# Minibinder mutations against a DUF3800 domain-containing protein

Target, a DUF3800 domain-containing protein from Bifidobacterium hapali (possibly one domain of it): MWPSLRFGVDDSADSTGNTRLAIIGHRGPDCGVARIDLRAADGTVVCSRLFDTYAAHAYDGLLFVSMPLAAGQYVATVTALGETGLWIEKSGRRRGGTDTFVNVHRAELLRA

Starting minibinder, 79 residues: MPEKLKKIILKSIIENAEKLSEFFGSLKEIKEELEEEIEEYYEQIGENKEFEKFFKKLEKEAESAKSPEEIIKLFKRFL

Predicted starting complex, target first:
Amino acid sequence: MWPSLRFGVDDSADSTGNTRLAIIGHRGPDCGVARIDLRAADGTVVCSRLFDTYAAHAYDGLLFVSMPLAAGQYVATVTALGETGLWIEKSGRRRGGTDTFVNVHRAELLRA
Amino acid sequence: MPEKLKKIILKSIIENAEKLSEFFGSLKEIKEELEEEIEEYYEQIGENKEFEKFFKKLEKEAESAKSPEEIIKLFKRFL
């Protein structure tokens, strides 16, 4: 189970609708699909998105960036699904990993 | 503050490109991998004219490149 992240987006006009959550971590051939859940303080799921942390060769970088967030208090949870991404690239080459790791290093709040 | 997000995106793409070039993959395959990463970020960002212009510029530069090194050089110019 991945740690929960609690954070707030303040109600200033510059912050509301201009703040995004970015997840930074490891990508590589042994990495798989994750789900991010953003919940408001009352437990309502604001966002639930899948993202693939696979890369053909290992490097650290951006794993996910959210839509603009309204003012409020949030809990973000990243869950490894135990799945590899199964898709066919435009070249016909199968893209997919050798394992299902999800390695989150940090999260950042990015404001306009 | 779109500038900070653009830099994070660029650094991620550049790191990916540098790793891909080390493995002697074809230029076509490298371009496809980078396009996939760009499309992921485009989808995640959503509708935004500034980012739409940014991503289109990155795709155009990558499409015109004749080597992996040229792709990396071009992307670094945006930093």

The site is a set of strands and loops, with hydrophobic target residues Y59, L62, F64, V65 and L110 alongside basic R20, R27, K90, R93 and R95. The binder's first helix lies against target H57, Y59, G61, L62, V65 and L110. Its second helix offers several glutamates to the basic residues and also reaches L62, F64 and V65.

Every structure here is a computed model of the complex, and every binding outcome is a prediction rather than a measurement. Each mutant is made from the current lead, initially the starting design, and compared with it.

## E40T

Predicted affinity for E40T is essentially unaltered. Binder E40, on the second helix, forms a salt bridge with target R27, while the shorter, neutral threonine makes no lasting contact. This charge pair appears dispensable, and the starting design remains the lead.

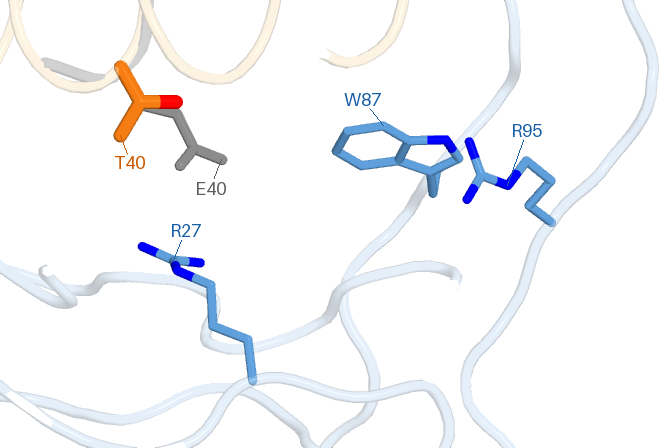
E40T near target R27, W87 and R95, with the old side chain in gray, the new one in orange and target residues in blue. Throughout, dashed lines are the polar contacts of just the one model drawn; some don't hold up in repeat predictions, and the text doesn't count them.

## E15P

The modelled interface for E15P is likely worse than that of the current lead. Binder E15 rests against target Y59 from the first helix, and with proline there the model cannot place the binder reliably. Proline lacks a backbone NH and may distort the helix. The mutation is dropped.

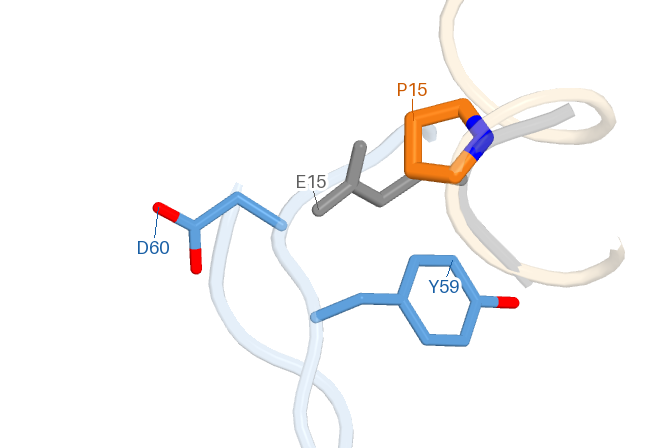
E15P with target Y59 and D60.

## L20G

Computed against the current lead, L20G is strongly positive for binding. Binder L20, on the first helix, only grazes target A56 and H57, and glycine just brushes H57. The gain appears a turn away, where binder N16 now hydrogen-bonds to H57, including through the backbone. Removing the leucine side chain plausibly lets the helix settle closer to this target loop. L20G becomes the lead.

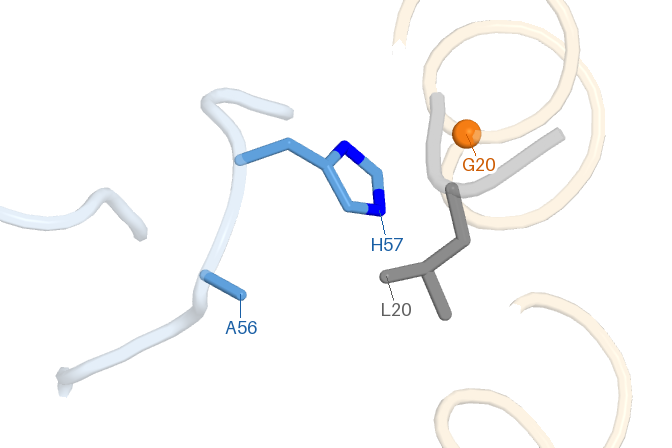
L20G with target A56 and H57.

## S12A

S12A is predicted to bind much more loosely than the current lead. Binder S12, on the first helix, fits against target G61 and L62 and hydrogen-bonds to the L62 backbone. The alanine mutant has no dependable binding pose. Since alanine is serine without its hydroxyl, that hydrogen bond probably helps fix the helix in place. Serine stays.

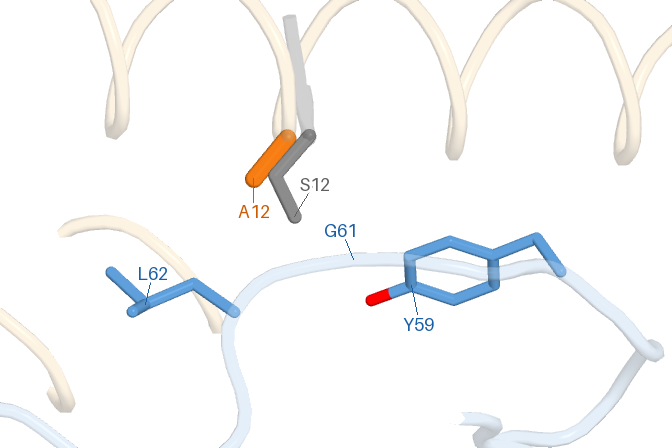
S12A with target Y59, G61 and L62.

## G20R

Predicted affinity for G20R is severely compromised. Like the original leucine, arginine makes only glancing contact with target A56 and H57. Binder N16 loses its hydrogen bonds to target H57 and Y59, and a new salt bridge from binder K4 to target E108 does not compensate. Both large side chains fare far worse than glycine, which suggests that this position needs to leave room. Glycine stays.

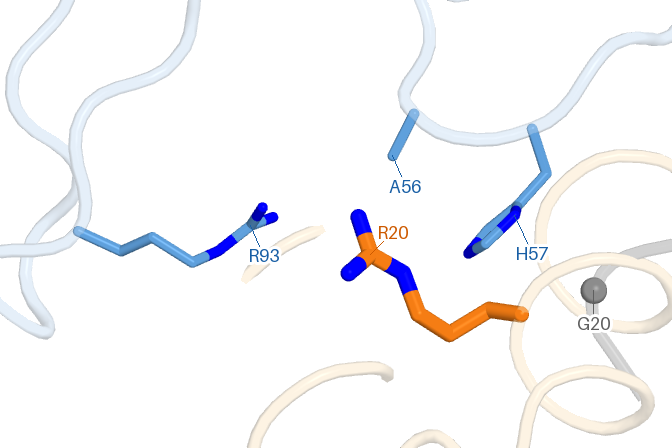
G20R with target A56, H57 and R93.

## E15Y

The modelled interface for E15Y is likely far worse than that of the current lead. Tyrosine keeps the glutamate's packing against target Y59 and also reaches D60, so the contacts do not explain the loss. Touching more of the target is evidently not enough, and E15 is retained.

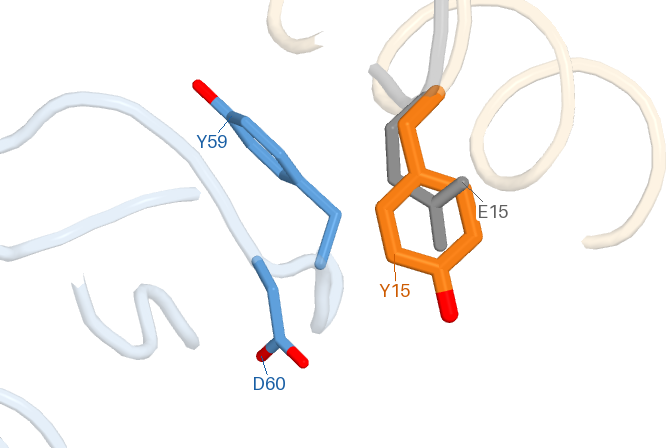
E15Y with target Y59 and D60.

## S12M

The computed outcome for S12M is strongly negative for binding. Methionine cannot reproduce the serine's hydrogen bond to the target L62 backbone, may crowd G61, and leaves the binder without a reliable pose. With both a smaller and a larger nonpolar residue faring badly, the missing hydroxyl is the simplest shared explanation. The lead is unchanged.

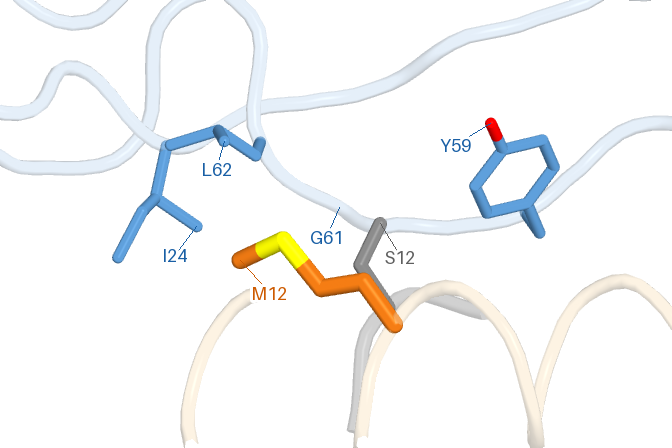
S12M with target I24, Y59, G61 and L62.

## E39D

E39D is probably indistinguishable from the current lead in predicted binding. Neither acid holds a persistent target contact from this second-helix position. Elsewhere, binder K4 pairs with target E108, while binder E36 comes near the like-charged target E89. These shifts have no clear net effect, and E39 stays.

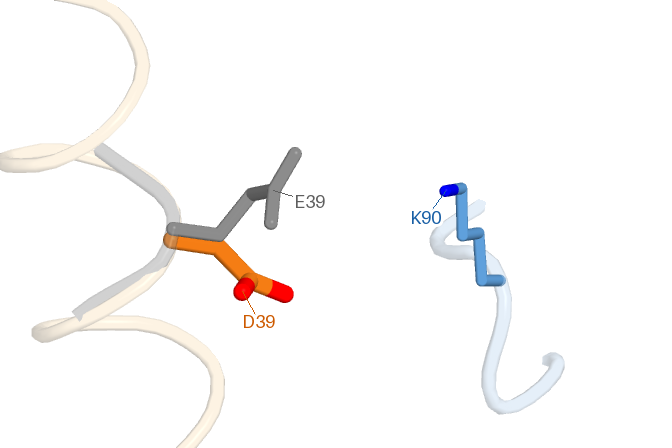
E39D with target K90.

## P2A

Predicted affinity for P2A is about the same. Binder P2, in the N-terminal loop, only skims target A112, and alanine skims R111 and A112. Such peripheral contact seems to contribute little, and the mutation is not kept.

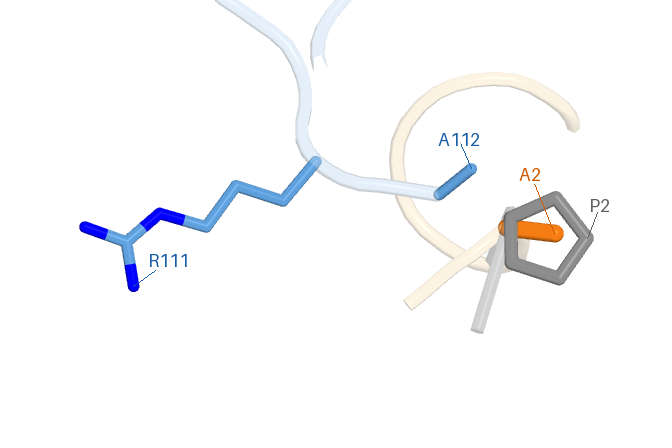
P2A with target R111 and A112.

## F24Q

The modelled interface for F24Q is likely on a par with that of the current lead. Binder F24, in the loop after the first helix, lies against target A56, H57 and R93, and glutamine gives up those contacts. Binder E33 gains packing with target A56 and binder E37 a hydrogen bond to Y59, which may offset the loss. The lead keeps F24.

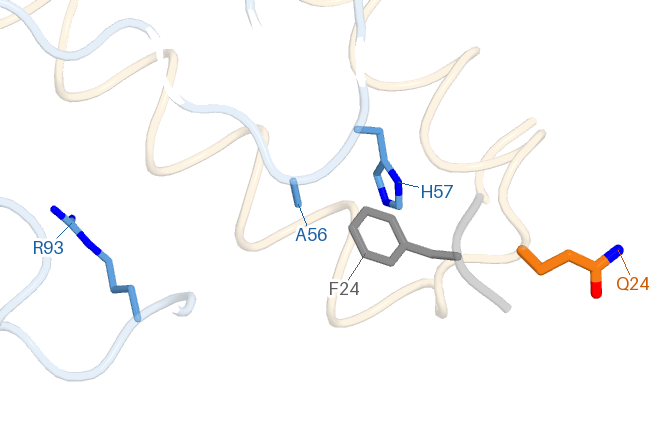
F24Q with target A56, H57 and R93.

## N48D

Computed against the current lead, N48D is flat for binding. Binder N48, in the loop after the second helix, hardly reaches target R20, whereas aspartate forms a salt bridge with it. Binder K4 also pairs with target E108. The charges are complementary, but exposed ion pairs compete with water and may yield little. N48 stays.

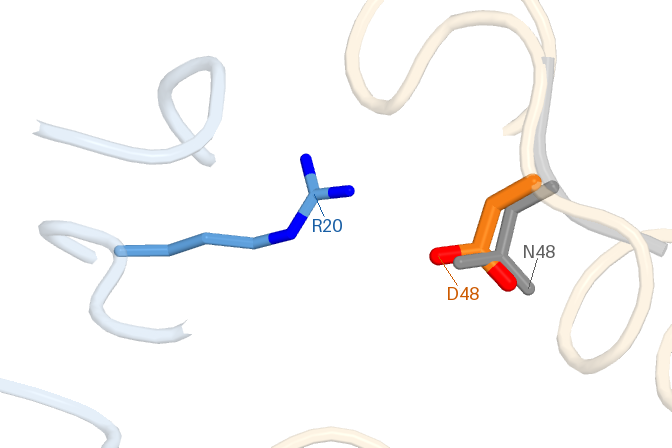
N48D with target R20.

## Q44I

Q44I is expected to bind much more weakly than the current lead. Binder Q44, late in the second helix, packs against target F64 and V65 and hydrogen-bonds to the V65 backbone. With isoleucine, no trustworthy pose emerges. Although the neighbouring side chains are hydrophobic, the strand's backbone probably needs a polar partner such as the glutamine amide. The mutation is dropped.

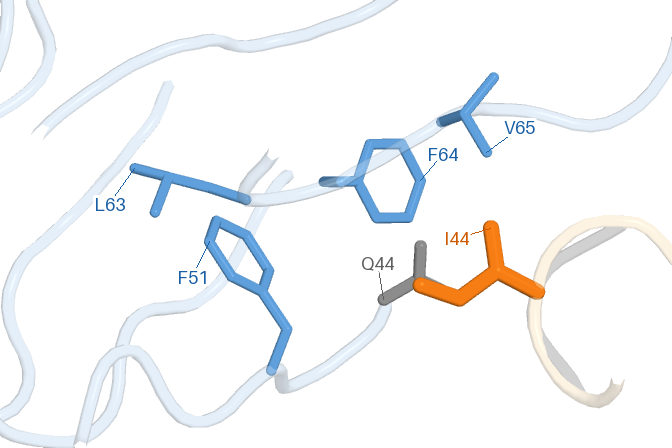
Q44I with target F51, L63, F64 and V65.

## F23I

Predicted affinity for F23I shows no real change. At the end of the first helix, isoleucine contacts target H57 as phenylalanine does, and binder Q44 adds a hydrogen bond to the target L63 backbone. An aromatic ring seems unnecessary here, but without a gain F23 remains.

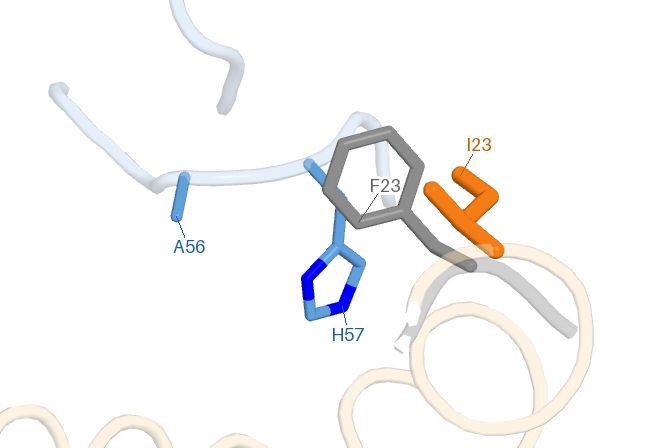
F23I with target A56 and H57.

## F24K

The modelled interface for F24K is likely equivalent to that of the current lead. Lysine, like glutamine, loses the packing against target A56, H57 and R93, and the same contacts appear from binder E33 to A56 and E37 to Y59. Two polar replacements now suggest that this ring is optional. The lead is unchanged.

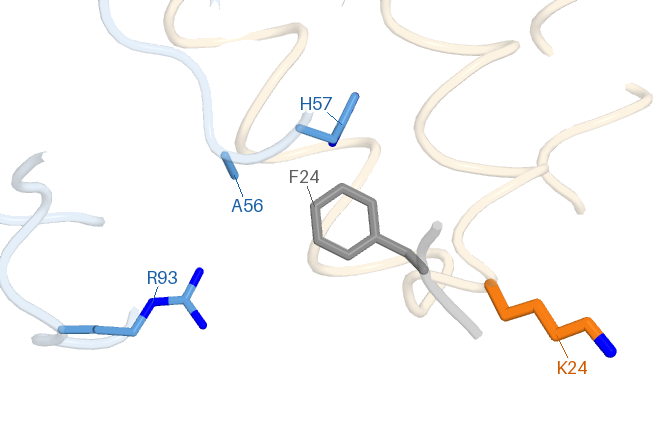
F24K with target A56, H57 and R93.

## I9A

The computed outcome for I9A is neutral for binding. Either residue at this first-helix position only brushes target L62. Binder I8 loses its packing with L62, while binder E37 and Q44 gain hydrogen bonds to target Y59 and the L63 backbone. Position 9 seems marginal to the interface, and I9 stays.

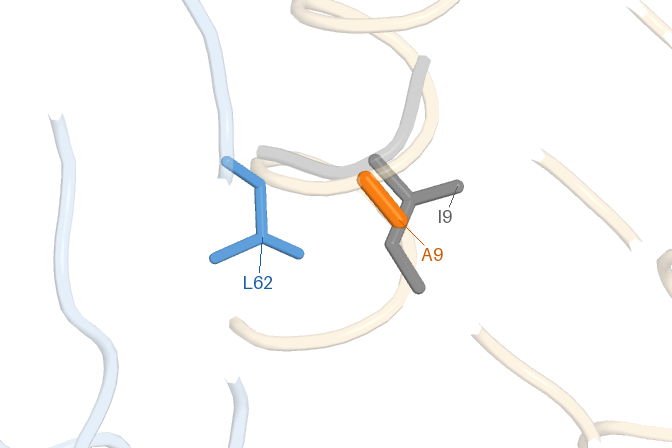
I9A with target L62.

## E36Q

E36Q is predicted to bind about as tightly as the current lead. In the lead, binder E36 on the second helix makes only faint contact with target K90 and R95. Glutamine gives up the charge but hydrogen-bonds to R95. The exchange appears even, so it is not carried forward.

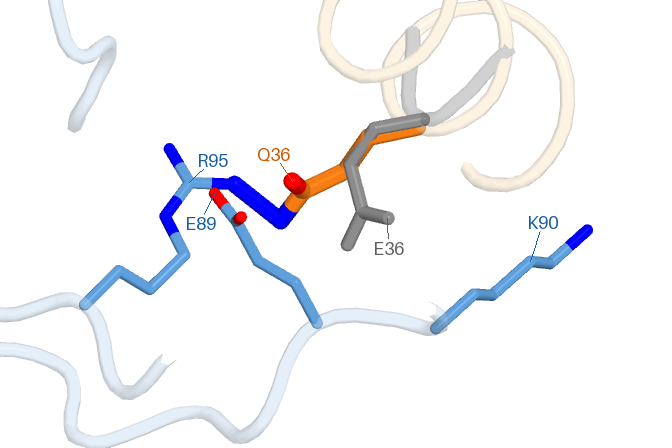
E36Q with target E89, K90 and R95.

## E33R

Predicted affinity for E33R is effectively unaltered. Binder E33, on the second helix, forms a salt bridge with target R93 but also sits near the like-charged E89. Arginine leaves both and rests against target H57. Losing an attraction and a repulsion together may explain why charge reversal is tolerated. E33 is retained.

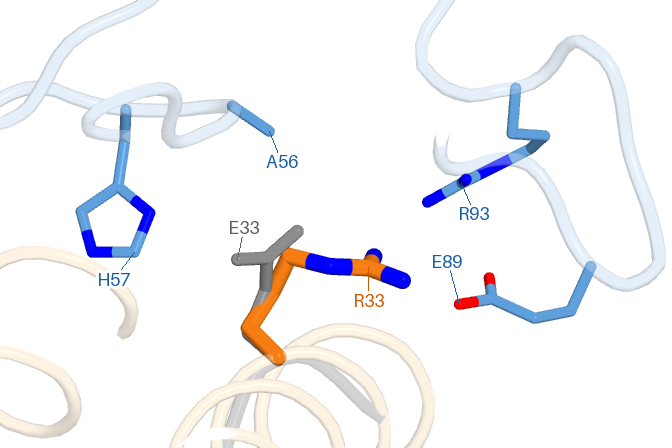
E33R with target A56, H57, E89 and R93.

## Y41I

The modelled interface for Y41I is likely better than that of the current lead. Binder Y41, on the second helix, packs against target L62 and hydrogen-bonds to its backbone, and isoleucine keeps only the packing. Binder E33 gains contact with target H57 and binder E40 a salt bridge with R95, while binder L5 and I8 lose packing with target V65 and L62, respectively. The smaller aliphatic side chain may suit the leucine and let the helices seat more favorably. Y41I joins L20G in the lead.

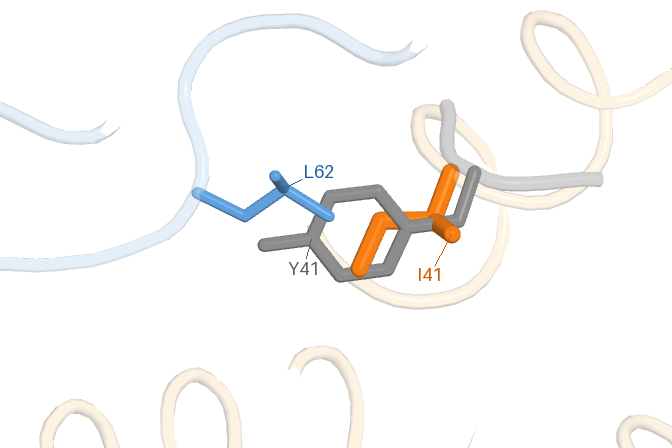
Y41I with target L62.

## N16V

Computed against the current lead, N16V is strongly negative for binding. Binder N16, on the first helix, hydrogen-bonds to target H57 and Y59 and packs against Y59, and valine retains only the packing. Binder I8, S12 and E40 also lose contacts with target I24, L62 and R95, respectively. New links from binder E37 to target R27 and Y59 do not make up the difference, so the asparagine amide probably anchors this stretch. N16 stays.

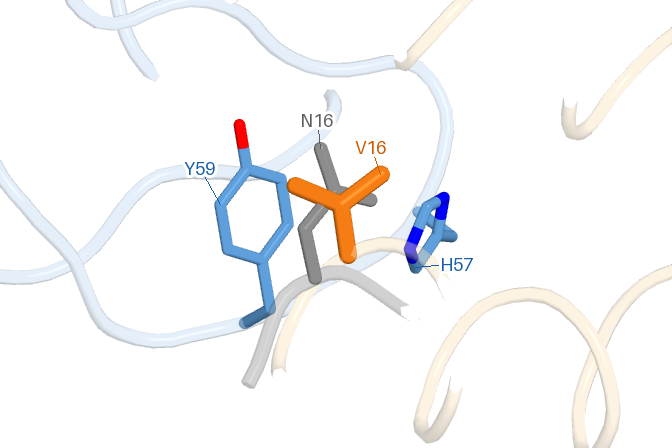
N16V with target H57 and Y59.

## The best design

The best design carries L20G and Y41I. It is predicted to bind far better than the starting design, with a confidently modelled interface.

Final sequence: MPEKLKKIILKSIIENAEKGSEFFGSLKEIKEELEEEIEEIYEQIGENKEFEKFFKKLEKEAESAKSPEEIIKLFKRFL

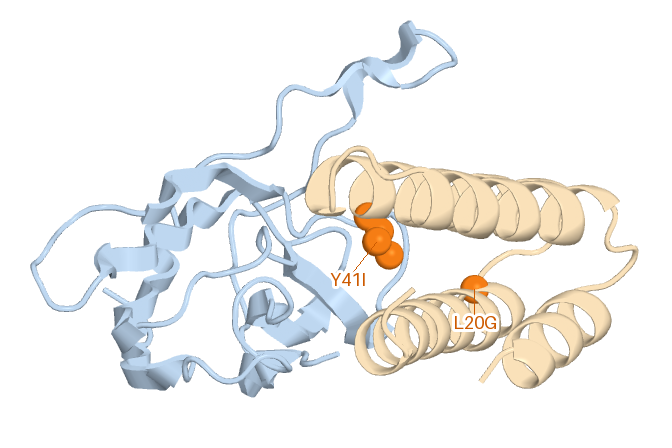
The whole final complex, with the target in pale blue, the binder in pale orange and the side chains that differ from the start as orange spheres.

## What this target wants

The predictions favor three polar anchors on the binder: S12 to the target L62 backbone, N16 to target H57 and Y59, and Q44 to the target V65 backbone. Every nonpolar replacement tried at these positions brings a large predicted loss, so their hydroxyl and amide groups are worth preserving.

They also favor clearance beside the target's A56–H57 loop. Glycine at binder position 20 is much preferred to leucine or arginine, and in the final model it forms a backbone hydrogen bond with H57. At position 41, isoleucine is preferred to tyrosine against target L62, even at the cost of a hydrogen bond. At position 15, beside target Y59, glutamate is favored, and proline and tyrosine are best avoided. Binder L5 and I8 supply hydrophobic packing around target L110, although neither is tested by mutation.

Binder positions 2, 9, 23, 24, 33, 36, 39, 40 and 48 tolerate the individual substitutions tried. Mutations that add or remove a salt bridge at those positions leave predicted binding about level, so the models favor protecting the hydrogen-bond anchors and the close fit around them over adding charge pairs.